# Building a Minibinder for KdsC, Substitution by Substitution

Almost at the start of its chain, the bacterial enzyme KdsC carries a phenylalanine on a short helix, and at this site a binder can reach it. Such an exposed aromatic ring is a natural anchor for a designed protein. Around it lie a methionine at the chain's tip, several acidic and basic side chains, and strand edges with backbone groups free to bond.

The target is 3-deoxy-D-manno-octulosonate 8-phosphate phosphatase, KdsC, which helps make a sugar of the bacterial outer membrane. The binder is a minibinder of 73 residues: a loop at the front, then helices. Nothing here was measured in a laboratory; the structures and the effects on binding are all computed, and whether any design truly binds is unknown.

Target sequence: MNFSKQIRNFSQSCKKIKLLLFDCDGVLTDGRIVLGSNGLEMKFFSTVDGMGIKLWHDAGLIAGCITGRASEALEKRALELKFEELHQKIAKKDEVLAEIMKRRGLAADEIAYIGDDVNDLPVGIKVGLFFVPANHHVSVRPYADYILSTAGGEGVIREVVDIILSHQNLLEKVIFENYIRC

Starting design: QILPDLDDLDPGLLAKMERAVEEARRRLGNTEDERQFGVRADKAMKKLVYLNPETAPQMTEEEMAEYFVRELR

Computed backbone of the complex, before any changes:
Amino acid sequence: MNFSKQIRNFSQSCKKIKLLLFDCDGVLTDGRIVLGSNGLEMKFFSTVDGMGIKLWHDAGLIAGCITGRASEALEKRALELKFEELHQKIAKKDEVLAEIMKRRGLAADEIAYIGDDVNDLPVGIKVGLFFVPANHHVSVRPYADYILSTAGGEGVIREVVDIILSHQNLLEKVIFENYIRC
Amino acid sequence: QILPDLDDLDPGLLAKMERAVEEARRRLGNTEDERQFGVRADKAMKKLVYLNPETAPQMTEEEMAEYFVRELR
């Protein structure tokens, strides 16, 4: 057999993850966009996801977003949460995935992705773990490794972080060291 | 909810799928990096079982290889 057996056990796959990538609309948000007069565009982000990213960084791991839309709101959120990767206006998300992997020296089984619709599949089939929110489109379900209990915009990043860090035996440690023993 | 782990499958079924994937890779002339191909191949095997839980055990190795040629193209 000429290929590595990469994702044969969920817990072992979680232990390999170094980078968490995700979509914005339908993942960081519930997918709704508020459009007003004068070019106003607003999104609702979950503060629970904000804490998720902080715990992820406390564990020494990196995170980023790949989206097909341009959004100043997302840019501001990404700056606030210090995402290591932010890629907007992306038509072919798997090309960005390949560029990130080459630049950071990461293998496919070291990356997790969260996506909710068919434009996420080119990434989802190429990463070690593909998570989908509770309200994902049915077309992506056969490709998912894990179906989350949380819907987009309601803390899906936090749920994934909790899952992965638990399997890495880091969740309780980073909470204790950074928020209890300070 | 975790979708099925390949390590939890009947070992005979898993071995048949692995042989069919190897054959599909050969037919495609696939030259992807081993870790990248391994991820894509494992996901294709999981999908076959997910969509066909009762019929996948009954598929011939050739039927599986034809499926994986389409999936791993």

In the starting model, the binder's front loop runs along target residues 143 to 147 and 8 to 10. Its first helix faces Met1 and Phe3 of the target, and its second helix crosses the middle of the site. Each mutant below is compared with the best design so far.

## Glutamine 1 to threonine, glutamate 18 to aspartate, valine 39 to glutamate

Carrying these three substitutions, the binder was predicted to attach far less firmly, so the starting design stayed in place. Val39, mid-way along the second helix, had packed against the target's Ala108, Asp109 and Val127, among others. Gln1 had shared a backbone hydrogen bond with the target's Ile147, and Glu18 had paired with its Lys5 and Arg8. The mutant's modelled interface was too uncertain to read new contacts. One likely factor is that glutamate puts a charge where a nonpolar side chain had packed.

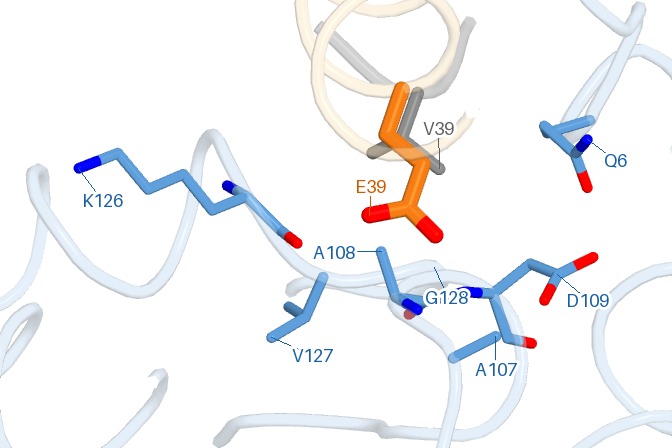
Valine 39 to glutamate, laid onto the earlier design's pose (old side chain gray, new one orange, target residues blue), with target residues Ala108, Asp109 and Val127 among those drawn. Only one of the repeated predictions is pictured each time, with dashes for its possible hydrogen bonds; the description keeps to bonds found in a majority of the models.

## Glutamine 1 to tryptophan, arginine 25 to tyrosine, lysine 43 to tyrosine

Given these changes, the variant was expected to fall far short of the best design so far, and it was dropped. Lys43, on the second helix, had formed a salt bridge with the target's Asp145 and a hydrogen bond to the backbone of Val127. Arg25, on the first helix, had only grazed Asn2 and Phe3. No trustworthy new interface emerged. Tyrosine has no positive charge to offer Asp145, which may have contributed.

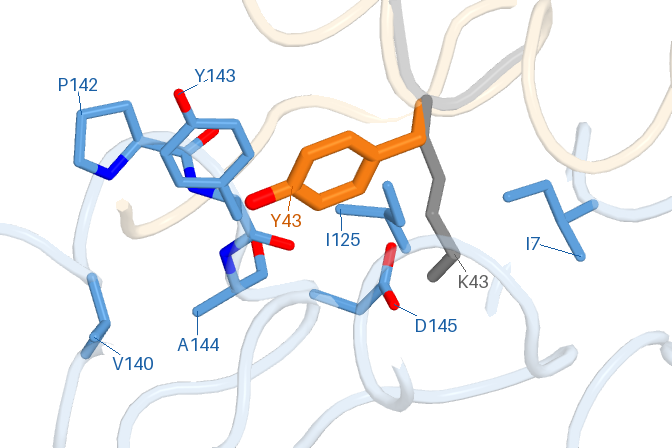
Lysine 43 to tyrosine, laid onto the earlier design's pose, near target residues Ile7, Ile125 and Asp145.

## Leucine 3 to valine, glutamate 18 to tryptophan, arginine 35 to lysine

For this mutant, the predicted strength of binding persisted at about the same level; the starting design was kept. In the front loop, Val3 held leucine's contacts with the target's Ala144 and Asp145 and added Ile147. On the first helix, Trp18 gave up salt bridges with Lys5 and Arg8 but packed on Phe3 and Ser4. On the second, Lys35 still paired with Asp109, plausibly because lysine keeps arginine's positive charge.

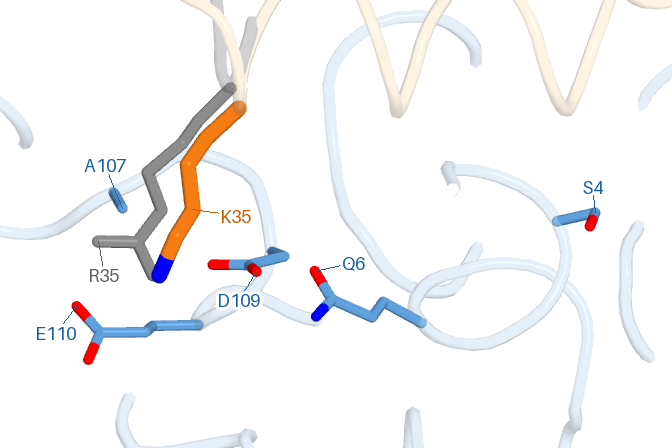
Arginine 35 to lysine, near target residues Gln6, Ala107 and Asp109.

## Leucine 3 to tyrosine, arginine 35 to leucine, glycine 38 to aspartate

Incorporating this trio was predicted to reduce affinity by a large margin, and it was not carried forward. Arg35 had bridged to the target's Asp109 and packed on Gln6 and Ala107. Gly38, one turn further along the same helix, had lightly touched Phe3, Ser4 and Gln6. The new contacts could not be modelled with confidence. Leucine cannot make a salt bridge with Asp109, which may explain part of the loss, though the three changes were never separated.

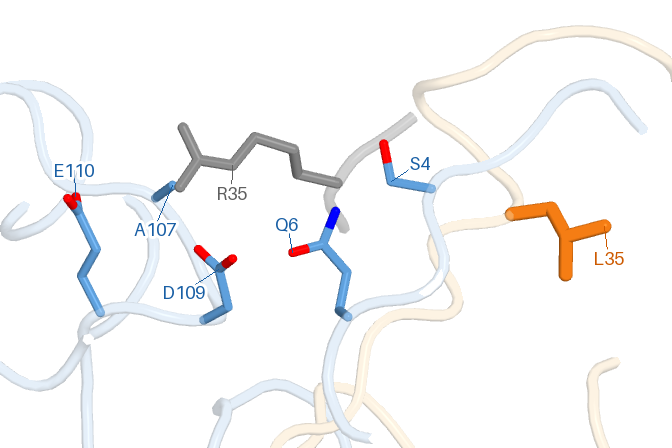
Arginine 35 to leucine, laid onto the earlier design's pose, near target residues Gln6, Ala107 and Asp109.

## Glutamine 1 to glutamate, leucine 3 to arginine, glutamate 34 to alanine

Carrying this set, the binder was modelled as attaching far less firmly, and the starting design remained the reference. Leu3 had packed on the target's Ala144 and Asp145, with a backbone hydrogen bond to the latter. Glu34, at the start of the second helix, had made only light contact with Asn2, Phe3 and Ser4. The replacement contacts were again unreliable. Arginine is bulkier than leucine, so crowding in the loop is one possible reason.

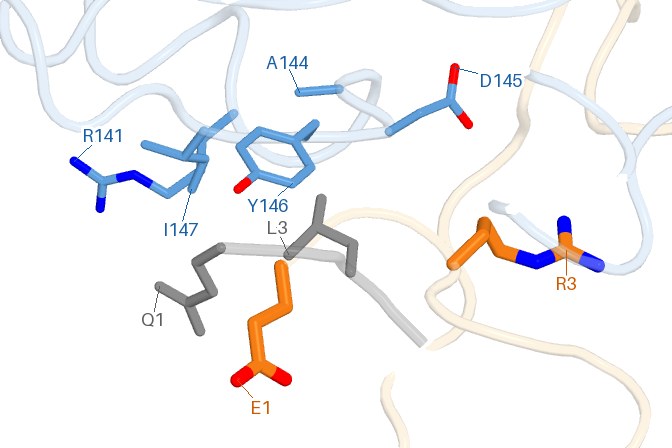
Leucine 3 to arginine and glutamine 1 to glutamate, laid onto the earlier design's pose, near target residues Ala144, Asp145 and Ile147.

## Isoleucine 2 to phenylalanine, glycine 38 to methionine, lysine 43 to tyrosine

Given these substitutions, the mutant was expected to fall well short of the best design so far, and it was set aside. Ile2 had packed on the target's Phe10 and Tyr146, and Lys43 had bridged to Asp145. The model did not settle on a dependable interface. Methionine adds a long side chain where glycine had none, so a clash against the target's first helix is plausible. The lost lysine may matter too.

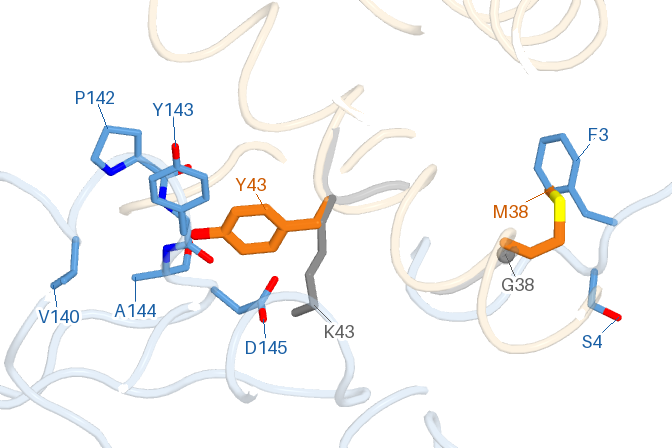
Lysine 43 to tyrosine and glycine 38 to methionine, laid onto the earlier design's pose, near target residues Phe3, Ser4 and Asp145.

## Glutamate 22 to valine, phenylalanine 37 to tyrosine, valine 39 to alanine, lysine 46 to tyrosine

For this variant, the predicted strength of binding shrank greatly, leaving the starting design in front. Glu22, on the first helix, had bonded to the target's Asn2 backbone. On the second helix, Phe37 had packed on Phe3, Val39 on a broad patch around Ala108 and Val127, and Lys46 had paired with Asp145. The mutant's contacts could not be trusted. Alanine's smaller side chain would probably cover less of the patch under position 39.

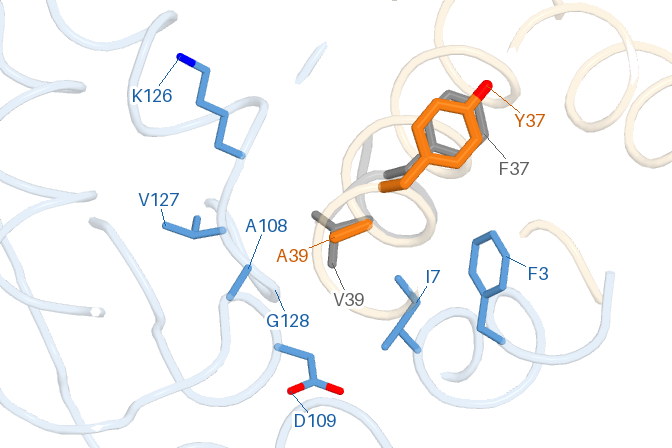
Valine 39 to alanine and phenylalanine 37 to tyrosine, near target residues Phe3, Ala108 and Val127.

## Leucine 14 to valine, arginine 25 to tyrosine, alanine 41 to histidine

Incorporating these changes was predicted to cut affinity sharply, so they were discarded. Ala41, on the second helix, had packed on the target's Phe3; His41 had no steady contact with the target, and neither did Tyr25. Val14 grazed Arg8 just as leucine had. Elsewhere, the binder's Val21 lost Phe3 and its Lys46 lost Asp145. Histidine is larger and more polar than alanine, which may suit the space beside Phe3 poorly.

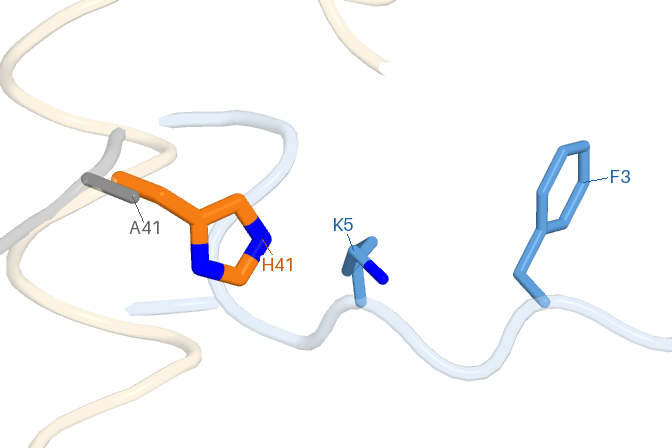
Alanine 41 to histidine, near target residues Phe3 and Lys5.

## Glutamine 1 to glutamate, arginine 35 to glutamate, lysine 46 to methionine

Carrying these three, the binder was expected to attach far less firmly, and the starting design stood. Arg35 and Lys46 had each formed a salt bridge, with the target's Asp109 and Asp145 respectively. No reliable new interface was predicted. Glutamate at position 35 would set negative charge against negative Asp109, a likely source of repulsion, while methionine at 46 has no charge to pair with Asp145.

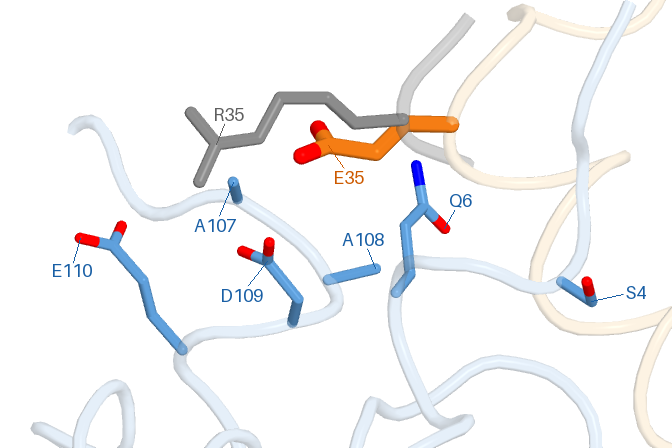
Arginine 35 to glutamate, near target residues Gln6, Asp109 and Glu110.

## Aspartate 5 to glutamate, glutamine 36 to aspartate, glutamine 58 to glutamate

Given these substitutions, the mutant was predicted to surpass the best design so far, and it became the new reference. Gln36, near the start of the second helix, had bonded to the backbone of the target's Lys126; Asp36 bonded instead to the backbone of Ala108 and packed on it. In the loop, Glu5 kept its hydrogen bond to the backbone of Phe10 but lost its packing on Asn9. Position 58 touched nothing before or after. The shorter aspartate may favor the new partner, but the gain belongs to the set.

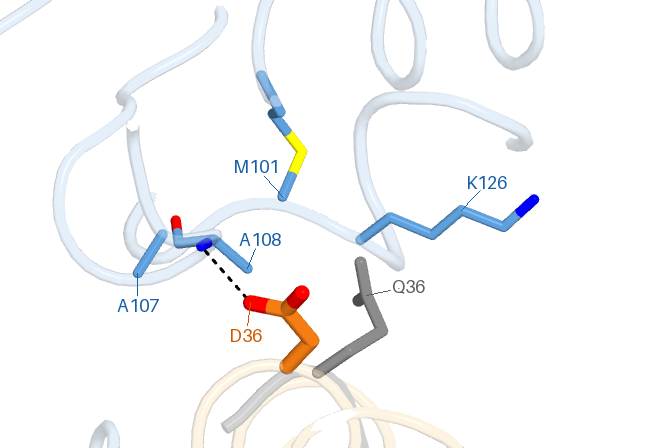
Glutamine 36 to aspartate, near target residues Ala107, Ala108 and Lys126.

## Leucine 3 to alanine, aspartate 7 to serine, aspartate 42 to valine

For this mutant, the predicted strength of binding grew, and all three changes were carried forward. Ala3 kept the backbone hydrogen bond with the target's Asp145 but no longer packed on Ala144 or Ile147. Ser7 lost its packing on Arg8. On the second helix, Asp42 had bonded to the backbones of Gln6 and Ile7 and bridged to Arg8, while Val42 only skimmed the same region. Judged by contacts alone, this looks like a loss, so they don't explain the improvement.

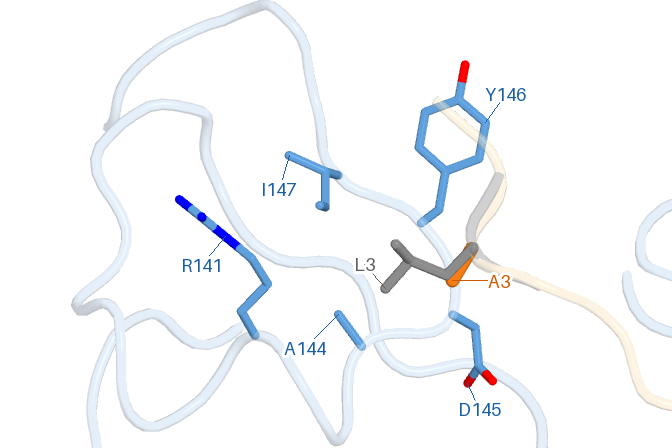
Leucine 3 to alanine, near target residues Ala144, Asp145 and Ile147.

## Glutamate 18 to valine, glutamate 22 to arginine, aspartate 36 to tyrosine, phenylalanine 37 to methionine

Incorporating these four was predicted to lower affinity by a wide margin, and none was kept. Tyr36 lost aspartate's hydrogen bond to the backbone of the target's Ala108, and Met37 lost the packing that Phe37 had made on Met1. On the first helix, Val18 and Arg22 were left with only passing contacts in place of packing on Phe3. Tyrosine is bulkier than aspartate and uncharged, which may be why position 36 let go.

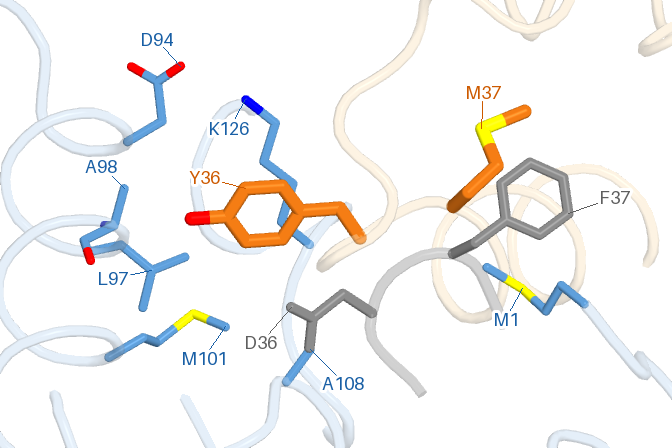
Aspartate 36 to tyrosine and phenylalanine 37 to methionine, near target residues Met1, Ala108 and Lys126.

## Isoleucine 2 to leucine, arginine 25 to leucine, glutamate 34 to asparagine

Carrying this trio, the binder was modelled as attaching far less firmly, and the previous design was retained. Yet Leu2 still packed on the target's Phe10 and Tyr146, and Leu25 kept Met1 while adding Phe3. Asn34 only brushed Met1, where Glu34 had packed. The binder's Phe37 also lost Met1, and its Met45 lost Phe3. These modest shifts don't account for so large a drop.

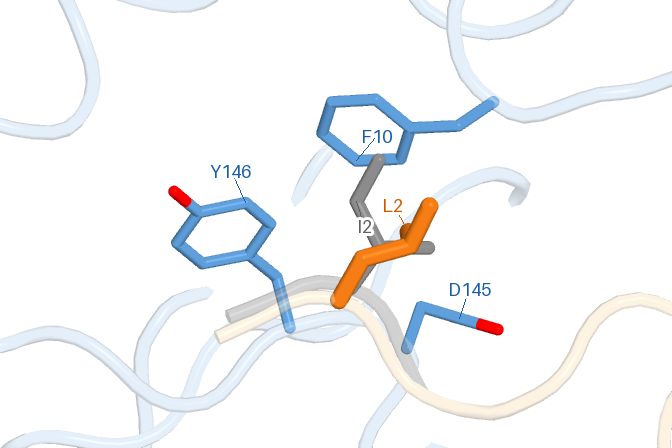
Isoleucine 2 to leucine, near target residues Phe10 and Tyr146.

## Glutamine 1 to methionine, glutamate 5 to asparagine, glutamate 34 to aspartate

Given these changes, the variant was expected to fall far below the best design so far, and it was rejected. Met1 of the binder kept the backbone hydrogen bond with the target's Ile147 and packed on it as well. Asn5, however, lost both the packing on Phe10 and the hydrogen bond to its backbone, and Asp34 barely reached the target's Met1. Both new side chains are shorter than glutamate, which could explain the lost reach.

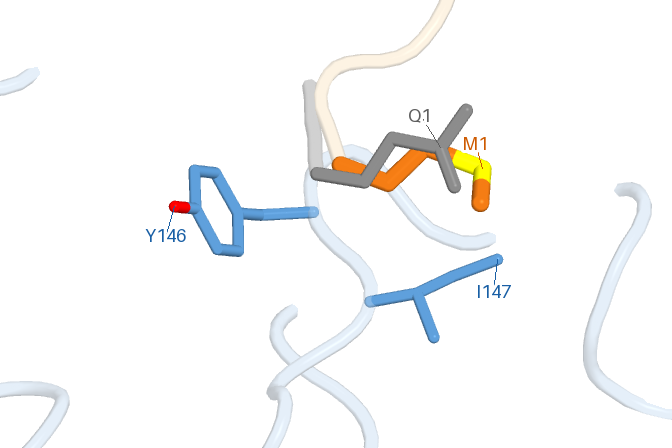
Glutamine 1 to methionine, near target residues Tyr146 and Ile147.

## Proline 4 to valine, alanine 41 to glycine, methionine 59 to alanine, methionine 64 to isoleucine

For this mutant, the predicted strength of binding increased, and it became the best design so far. Only position 41 had touched the target: Ala41 had packed on Phe3, and Gly41 merely grazed it. Elsewhere, the binder's Lys47 gained a hydrogen bond to Tyr143 and its Tyr50 packed on Arg141. The Lys47 bond had also appeared in the two preceding mutants, both predicted to be far weaker, so it cannot be the whole story. The cause remains open.

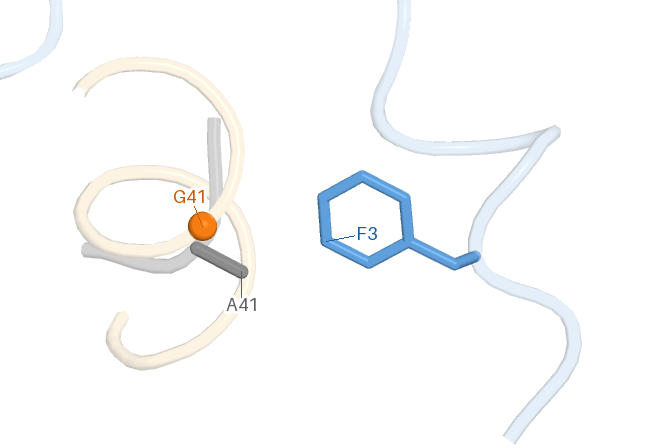
Alanine 41 to glycine, near the target's Phe3.

## Glutamate 22 to tyrosine, arginine 40 to isoleucine, methionine 45 to phenylalanine

Incorporating these substitutions was predicted to weaken affinity greatly, and the best design so far was unchanged. Glu22 had bonded to the backbone of the target's Phe3 and packed on its side chain; Tyr22 moved to Met1 instead. Phe45, on the second helix, lost methionine's packing on Phe3 and Ile7. Ile40 still packed on Lys126. Losing two holds on Phe3 at once may be the main damage.

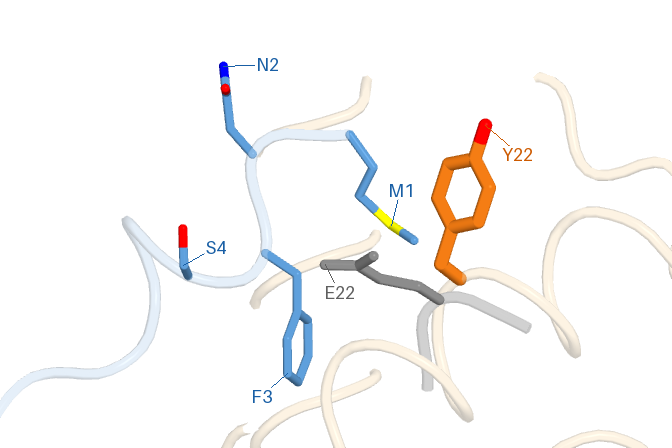
Glutamate 22 to tyrosine, near target residues Met1, Asn2 and Phe3.

## Glutamate 22 to glutamine, glutamate 34 to lysine, tyrosine 50 to phenylalanine

Carrying these three, the binder was expected to attach far less firmly, and they were not adopted. Gln22 and Lys34 both lost steady contact with the target, where the glutamates had held Phe3 and Met1. Phe50, near the end of the second helix, still packed on Arg141 and Pro142. Glutamine is almost the same size as glutamate, so the missing negative charge may be what counts at position 22.

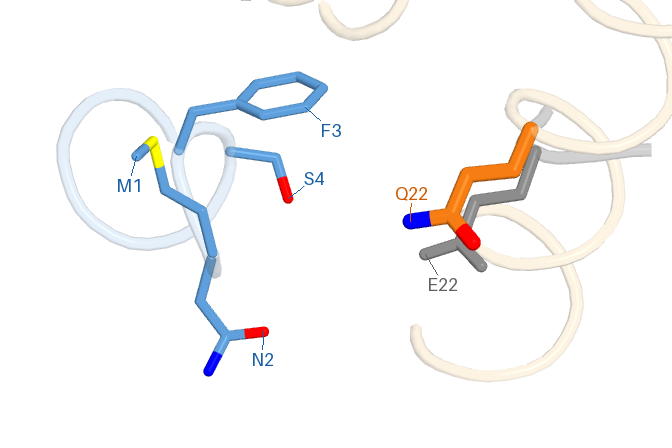
Glutamate 22 to glutamine, near target residues Met1, Asn2 and Phe3.

## The design that came out ahead

The overall best was the mutant that brought in glycine 41, built on the two earlier improvements. It is predicted to bind far better than the starting design, with a confidently modelled interface.

Final design: QIAVELSDLDPGLLAKMERAVEEARRRLGNTEDERDFGVRGVKAMKKLVYLNPETAPEATEEEIAEYFVRELR

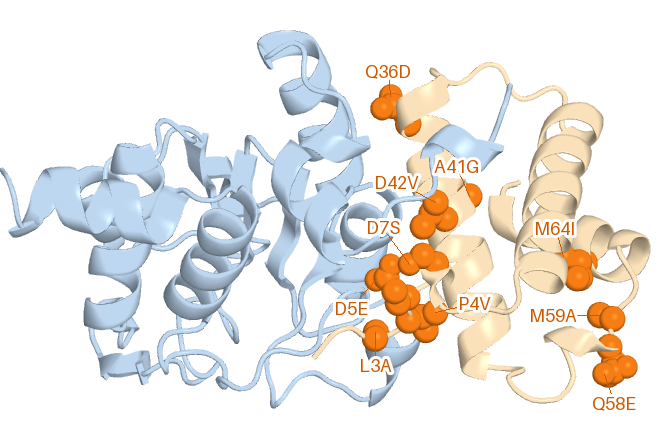
The whole final complex, target pale blue and binder pale orange, with the side chains that differ from the start shown as orange spheres.

## What this target wants from a binder

The predictions favor a positive charge at binder position 35, facing the target's Asp109: lysine was tolerated in place of arginine, while leucine and glutamate came with large losses. Lysines at 43 and 46, both paired with Asp145, also look worth keeping, since every set that replaced either one fared far worse.

On the first helix, the predictions favor glutamate at 22, beside the target's Phe3. Valine, arginine, tyrosine and glutamine all appeared in much weaker mutants. Glutamate at 34, near Met1, has a similar record. At 36, aspartate bonding to the backbone of Ala108 was part of an improvement, and tyrosine part of a steep loss.

Val39 should stay nonpolar and probably no smaller, given the results with glutamate and alanine. Phe37 is best left alone too. In the front loop, small side chains at position 3 suit the target: alanine came with a gain and valine with no change, whereas tyrosine and arginine came with large losses. Glutamate at 5 looks better than asparagine, and no replacement for Gln1 appeared in an improved design.

Above all, the predictions advise against bulk where the second helix runs close to Phe3: histidine at 41, and aspartate or methionine at 38, all came with large losses, while glycine at 41 was part of a gain. Because substitutions always arrived in groups, these are patterns rather than proofs, and testing them one at a time would be the natural next step.